Researcher: How does a binder hold a surface where greasy helical side chains lie beside polar loops and charges of both signs? That is the problem posed by this site on the bacillithiol system protein YtxJ, from unclassified Bacteroidota.

The target sequence is MKWIEINNTRELEQFLANADKTQPLIIFKHSTRCSVSRMSKQLFEGEWKNDKEVYLINVVENRETSNSVASKFGIQHESPQILVIKNGRCIYDASHSMIDANTVSGYM

The starting minibinder is NDRFRRIALYYARYAIEVLEDYENPEKAEELRRDVDAAERGEDVDEALEVAVRALEELIKEEGMDEDDDDEDSDGYNLPLFIRELRKLYRKLRQ

This is the structural model for those sequences.
């Protein structure tokens, strides 16, 4: 699978603006310093059998960007957390042990 | 449903690594036996119970704050890990 990093709020807005409105845009919030987050990311990587790229926000390095996602979509920040954005709205989110690649694939 | 069982096995196996990193090989080997049995098709309940007990013991030995499960904290964040193991245990019993 392929991760695309979102490194600041400008990139976040660019990716959202350029997204095909009919296709999901998937964001994974990841804490590089938290073992639960690393474990969750590794599990997701191993089970994601899709060609679709997933966007990655390093919440330690880019806290402002991570908070911007929460405020923009009205979804309480958690880490690790996955959000499925479609047609400008967050249609699914899950955190920690509830993150499941097979469930996310169902939104494609 | 296989979903929670798969996640639970992955989390329980990760607890083995945590125990090894904290130089607790006896607990790690005990847990490994239960995780291996679950991967062969047995119930994951034993592995989860052993993992929670071992991690709780580790928290006490290390003098950690049992109530600090801040998801943004550094390191293993054992209180958060135990919370998630307990959540998986409950999901599997539903």
């Amino acid at each position: 699978m392929k991760w695309i990093e979102i490194n600041n709020t400008r990139e976040l807005e660019q990716f959202l603006a350029n997204a095909d409105k009919t296709q999901p845009l998937i964001i994974f919030k990841h804490s590089t310093r938290c073992s639960v987050s690393r474990m969750s990311k590794q599990l997701f990587e191993g089970e994601w059998k899709n060609d679709k790229e997933v966007y990655l926000i390093n919440v330690v390095e880019n806290r402002e960007t991570s908070n911007s996602v929460a405020s923009k979509f009205g979804i309480q920040h958690e880490s690790p957390q996955i959000l499925v954005i479609k047609n400008g709205r967050c249609i699914y989110d899950a955190s920690h042990s509830m993150i499941d690649a097979n469930t996310v694939s169902g939104y494609m | 449903n296989d979903r929670f069982r798969r996640i639970a096995l992955y989390y329980a196996r990760y607890a083995i690594e945590v125990l090894e990193d904290y130089e607790n090989p006896e607990k790690a080997e005990e847990l490994r036996r239960d995780v291996d049995a679950a991967e062969r098709g047995e119930d994951v309940d034993e592995a989860l119970e052993v993992a929670v007990r071992a991690l709780e013991e580790l928290i006490k030995e290390e003098g950690m704050d049992e109530d600090d499960d801040d998801e943004d904290s550094d390191g293993y964040n054992l209180p958060l890990f135990i919370r998630e193991l307990r959540k998986l245990y409950r999901k599997l019993r539903q």

Modeller: All structures and binding effects here are computed, not measured. The binder's first and fourth helices cover the target's Val36, Met39, Leu43 and Ser97, while an acidic binder loop approaches the target's Arg63.

Researcher: Which way does affinity move with F81M and L88M?

Modeller: Downward, in the prediction. The binder's Phe81 rests against the target's Val36 and Met39, whereas methionine only grazes Val36. Binder position 88 meets the target's Ser97 either way, so the lost ring is the likelier cause.

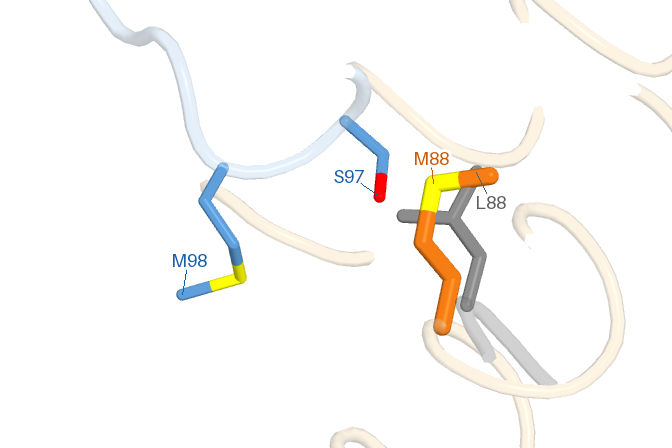
L88M near the target's Ser97 and Met98, with the old side chain gray, the new one orange and target residues blue. Throughout, dashed lines are the polar contacts of just the one model drawn; only those that persist from model to model count as bonds in the text.

Researcher: With Y10W, Y11L, Y76H and E84Q, does the binder become less sticky?

Modeller: Yes, far less, as modelled. The binder's original tyrosines cover the target's Ser35, Met39 and Leu43, and its Tyr11 and Glu84 hydrogen-bond to the target's Ser97. The variant has no reliable placement, so the damage cannot be traced.

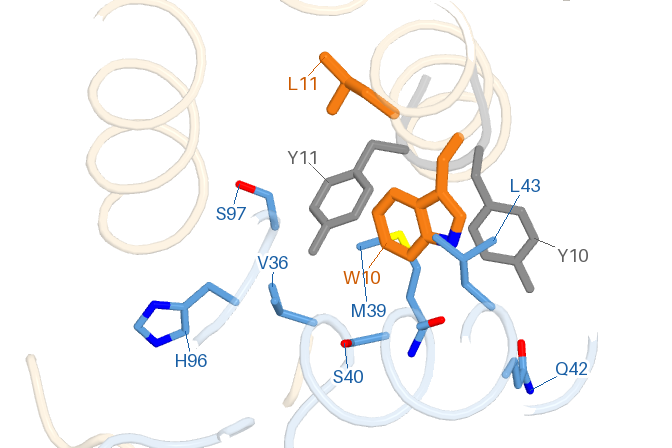
Y10W and Y11L overlaid on the earlier pose, near the target's Met39, Leu43 and Ser97.

Researcher: Will I7V and Y14N let it engage more strongly?

Modeller: Yes, more strongly by prediction, making this the best design so far. In fourth-helix terms nothing is mutated; on the first helix, Val7 keeps the target's Leu43 and Asn14 keeps its Met39. The binder's Arg3 gains a salt bridge to the target's Glu47, and its Tyr10 a hydrogen bond to the target's Gln42, though Tyr11 loses its bond to Ser97. Smaller side chains may let the helix settle differently.

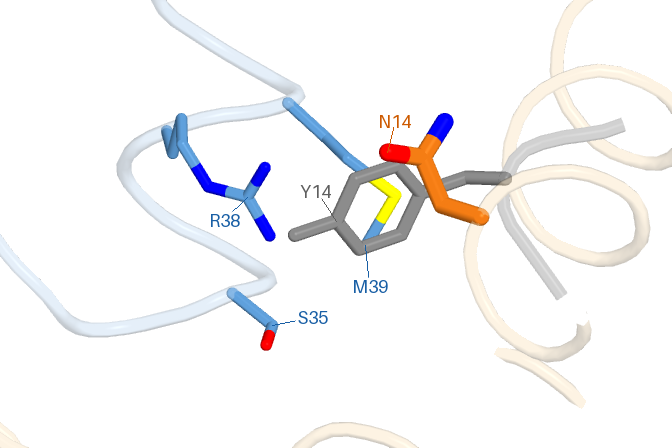
Y14N beside the target's Ser35, Arg38 and Met39.

Researcher: Would you expect F4W and G75V to help?

Modeller: No, predicted engagement seems unaffected, so neither is kept. Tryptophan leans on the target's Met98 as phenylalanine does, and valine merely brushes the target's Arg33.

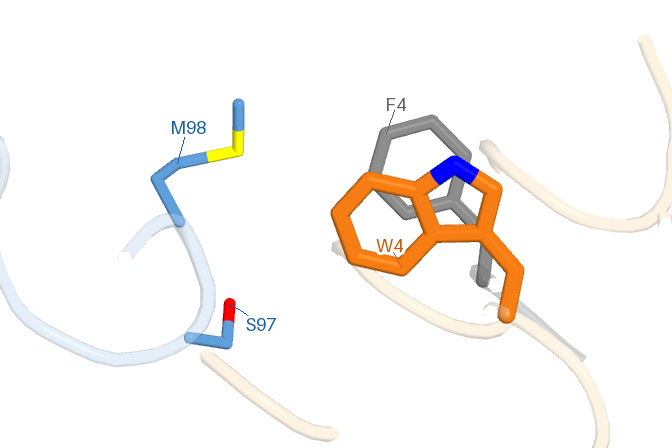
F4W beside the target's Ser97 and Met98.

Researcher: What's the binding outcome of V7T, Y11L, E71F and D74G?

Modeller: A large predicted reduction. The mutations replace binder residues that touch the target's Leu43, Met39 and Arg33 and hydrogen-bond to its Ser79 and His96. The resulting complex is too uncertain to show which loss matters.

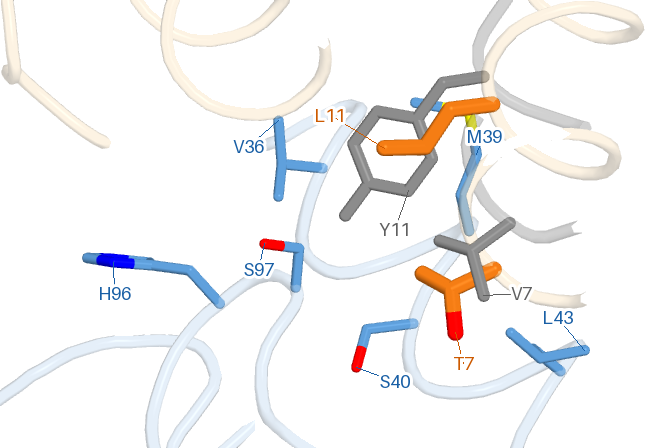
Y11L and V7T near the target's Val36, Met39, Leu43 and Ser97.

Researcher: I'm tempted to drop the design with Y11L and Y76W. Would I miss a better binder?

Modeller: No, drop it; computed binding declines sharply. The binder's Tyr11 spans the target's Val36, Met39 and Ser97, but leucine reaches only Met39. The binder's Trp76 gains contact with the target's Ser35 and Met39, so I suspect the missing ring at 11, although tryptophan could also disturb the fit.

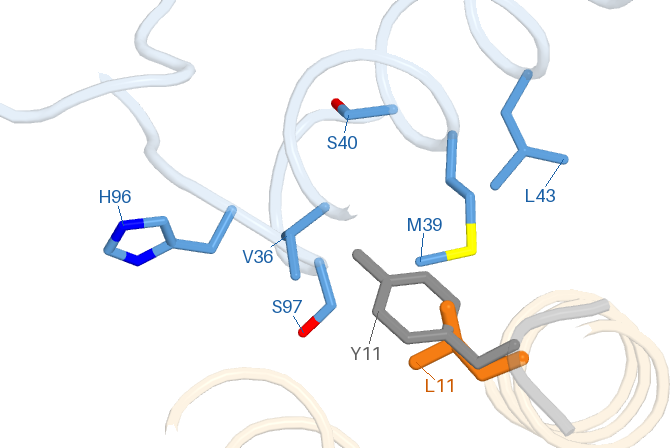
Y11L facing the target's Val36, Met39 and Ser97.

Researcher: Where does affinity go with F4Y, Y11W, D72A and L80F?

Modeller: Steeply downward, the prediction says, with no dependable arrangement. Alanine cannot keep the salt bridge from the binder's Asp72 to the target's Arg63. Larger rings at binder positions 11 and 80 might also crowd the target's Val36.

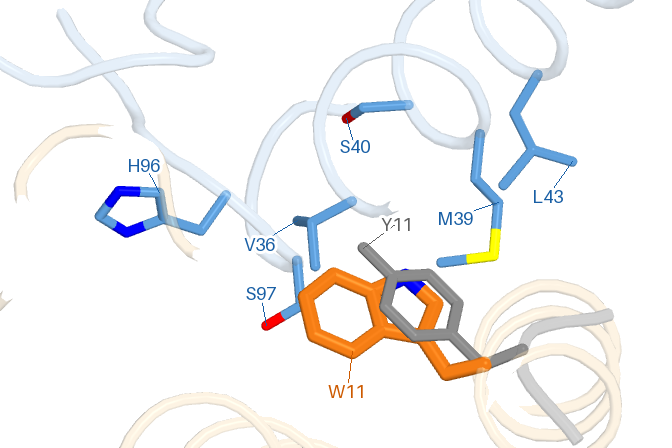
Y11W near the target's Val36, Met39 and Ser97.

Researcher: Do E42G, D72E and N77Q make it less sticky?

Modeller: No, it is predicted to become stickier, and this is now the best design so far. The binder's Glu72 keeps the bridge to the target's Arg63, gives up Val59 and His77, and adds a backbone hydrogen bond with Arg33. The binder's Gln77 sits more fully against the target's Cys34, while its position 42 stays off the interface. Longer reach may help at 72 and 77, but neither is tested alone.

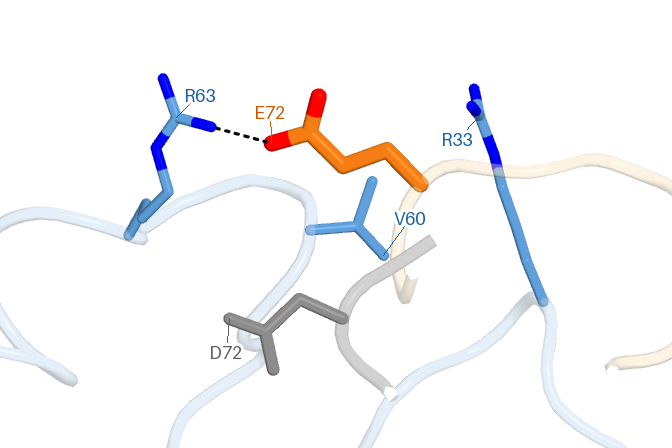
D72E, with the old binder overlaid on the new pose, near the target's Arg33, Val60 and Arg63.

Researcher: Will A8S, E46R and D69P strengthen engagement?

Modeller: No, modelled engagement is much weaker. None of these positions holds the target before or after, yet the binder's Phe4 leaves the target's Met98 and its Asp74 loses a bridge to the target's Arg33. The effect seems indirect, perhaps through binder shape.

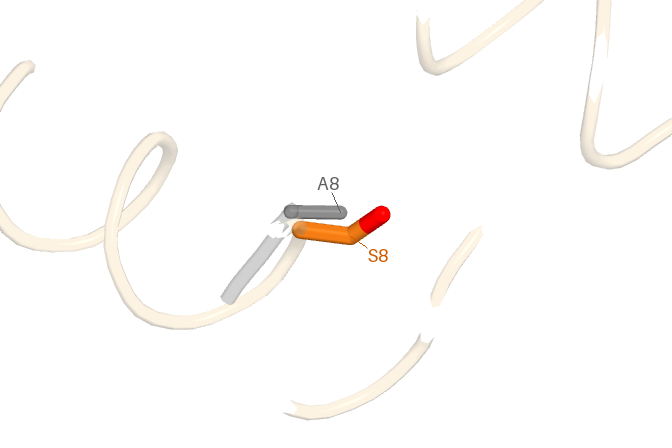
A8S, with no target residue close enough to draw.

Researcher: Should R6A, E72K and E84Y help?

Modeller: No, they are expected to hinder engagement badly. They remove the acid or base from the binder's bridges to the target's Glu47 and Arg63, and replace the carboxylate that bonds to its Ser97. Lysine could also repel Arg63, though the variant's position is unresolved.

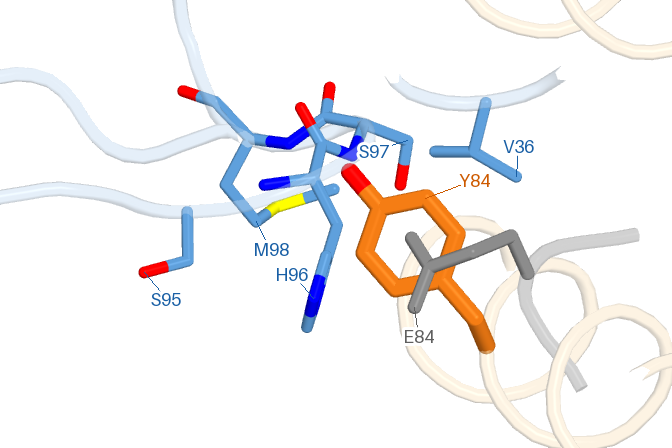
E84Y overlaid on the earlier pose, near the target's Val36, His96 and Ser97.

Researcher: What comes of E20R, D69P and D70P?

Modeller: A large reduction in predicted binding. These positions make no lasting contact, but the binder's Glu72 and Tyr76 lose backbone hydrogen bonds with the target's Arg33 and Ser35. Prolines restrict the backbone and may misalign the loop.

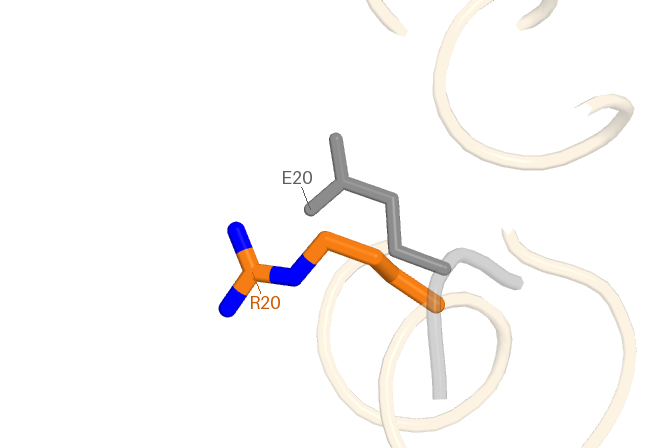
E20R, with the old binder overlaid on the new pose and no target residue close enough to draw.

Researcher: Would skipping Y10V with S73D mean missing a better binder?

Modeller: No, predicted binding declines. Valine still touches the target's Met39 and Leu43 but lacks the hydroxyl that bonds to its Gln42. The binder's Asp73 loses serine's faint contact with the target's Arg33, and neighbouring loop contacts also go.

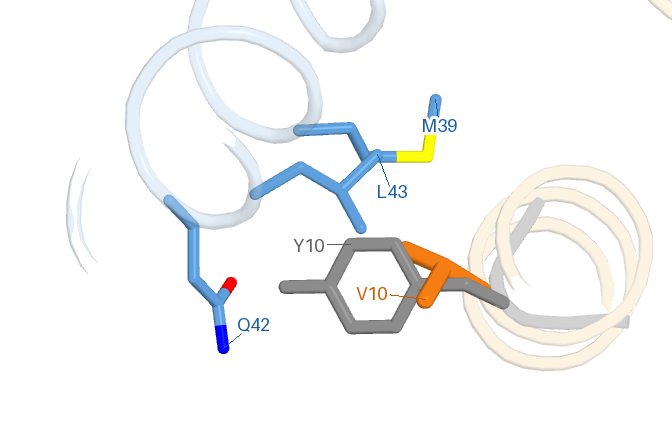
Y10V beside the target's Met39, Gln42 and Leu43.

Researcher: Which direction does affinity take with R3H, R6H, Y11Q and E84S?

Modeller: Far downward, as computed. The shorter, mostly neutral histidines lose the arginines' bridges to the target's Glu47 and Asp100. The binder shifts, with its Val7 leaving the target's Leu43 and its Tyr10 leaving the target's Met39. The binder's Gln11 and Ser84 do hydrogen-bond to the target's Ser97, apparently without compensating.

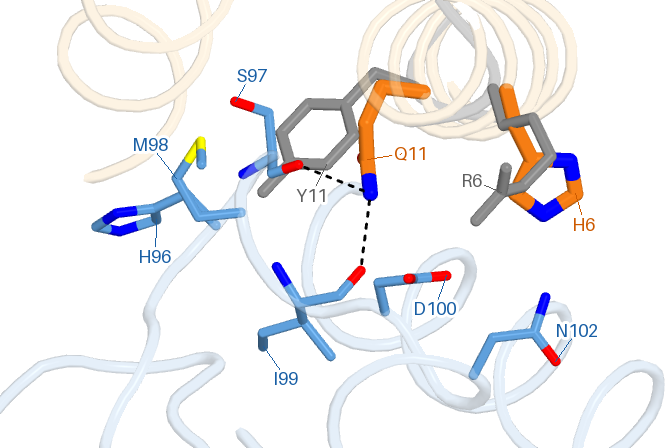
Y11Q and R6H, with the old binder overlaid on the new pose, near the target's Ser97, Ile99 and Asn102.

Researcher: Is the binder less sticky with S73W, L80W and E84Q?

Modeller: Yes, much less by prediction, and no trustworthy complex emerges. The binder's Leu80 and Glu84 both fit against the target's Val36 and His96. Tryptophan may be too bulky there, and glutamine alters the group that bonds to the target's Ser97.

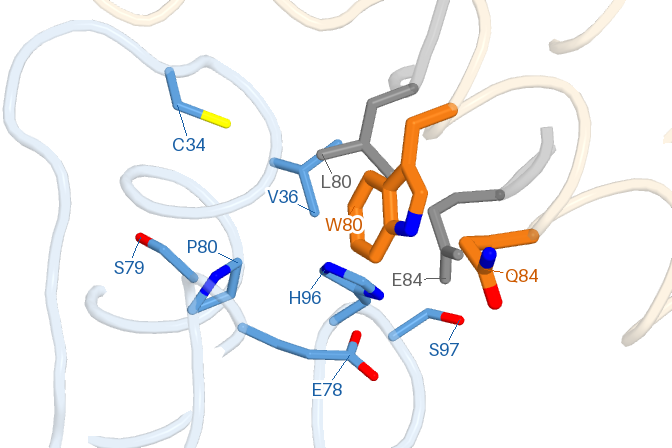
L80W and E84Q overlaid on the earlier pose, near the target's Val36, His96 and Ser97.

Researcher: Will Y10V with D74G engage more strongly?

Modeller: No, less strongly, as modelled. Valine again forfeits the bond to the target's Gln42, and glycine removes the bridge to its Arg33. Both designs with Y10V decline, which suggests the tyrosine matters.

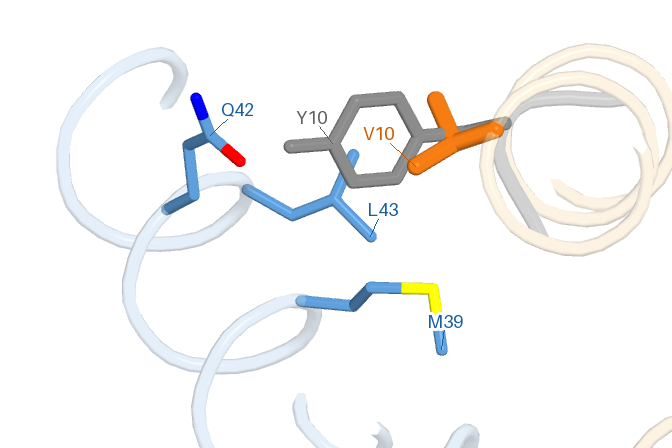
Y10V facing the target's Met39, Gln42 and Leu43.

Researcher: Would you expect S73D, Q77L, P79A and K91L to help?

Modeller: Yes, they should help, by prediction, and they are kept. The binder's Leu77 lies against the target's Arg33 as well as Cys34, plausibly using arginine's hydrocarbon stem. The binder's Ala79 makes no contact but may steady its helix better than proline. Its Asp73 sits clear, and its Leu91 touches the target's Met98 less than lysine does. No single mutation can take the credit.

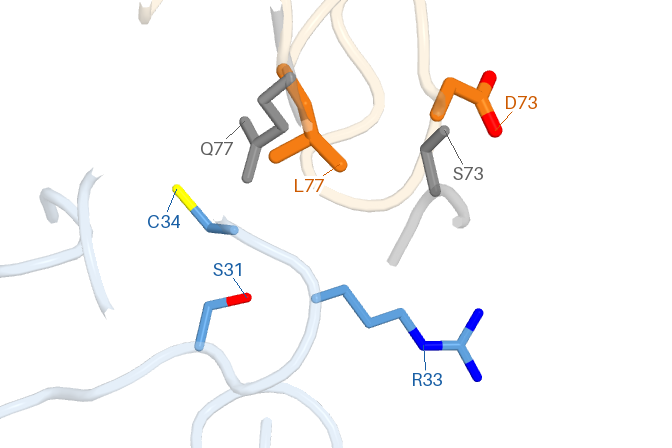
Q77L and S73D near the target's Ser31, Arg33 and Cys34.

Researcher: Which design is best overall?

Modeller: That last one, predicted to bind far better than the start, with a confidently modelled interface. It carries I7V, Y14N, E42G, D72E, S73D, N77L, P79A and K91L.

Its sequence is NDRFRRVALYYARNAIEVLEDYENPEKAEELRRDVDAAERGGDVDEALEVAVRALEELIKEEGMDEDDDDEEDDGYLLALFIRELRKLYRLLRQ

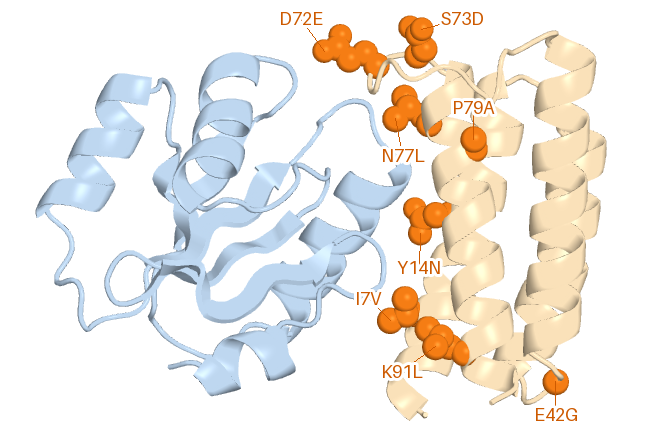
The final complex, with the target pale blue, the binder pale orange and side chains differing from the start as orange spheres.

Researcher: So what does this target want?

Modeller: The predictions favor covering its Val36, Met39 and Leu43 with aromatic rings at binder positions 10, 11 and 81, flanked by modest aliphatic side chains at 7 and 80. Leucine at 77 suits the target's Arg33 and Cys34. Around these they favor matched polar groups: binder Arg3 and Arg6 for the target's Glu47 and Asp100, binder Glu71 and Glu72 for its Arg63, the Tyr10 hydroxyl for its Gln42, and Glu84 for its Ser97.

They disfavor replacing Tyr11 or Glu84, enlarging Leu80, removing paired charges and putting proline in the acidic loop. Those warnings all come from combined mutations, so each remains an inference.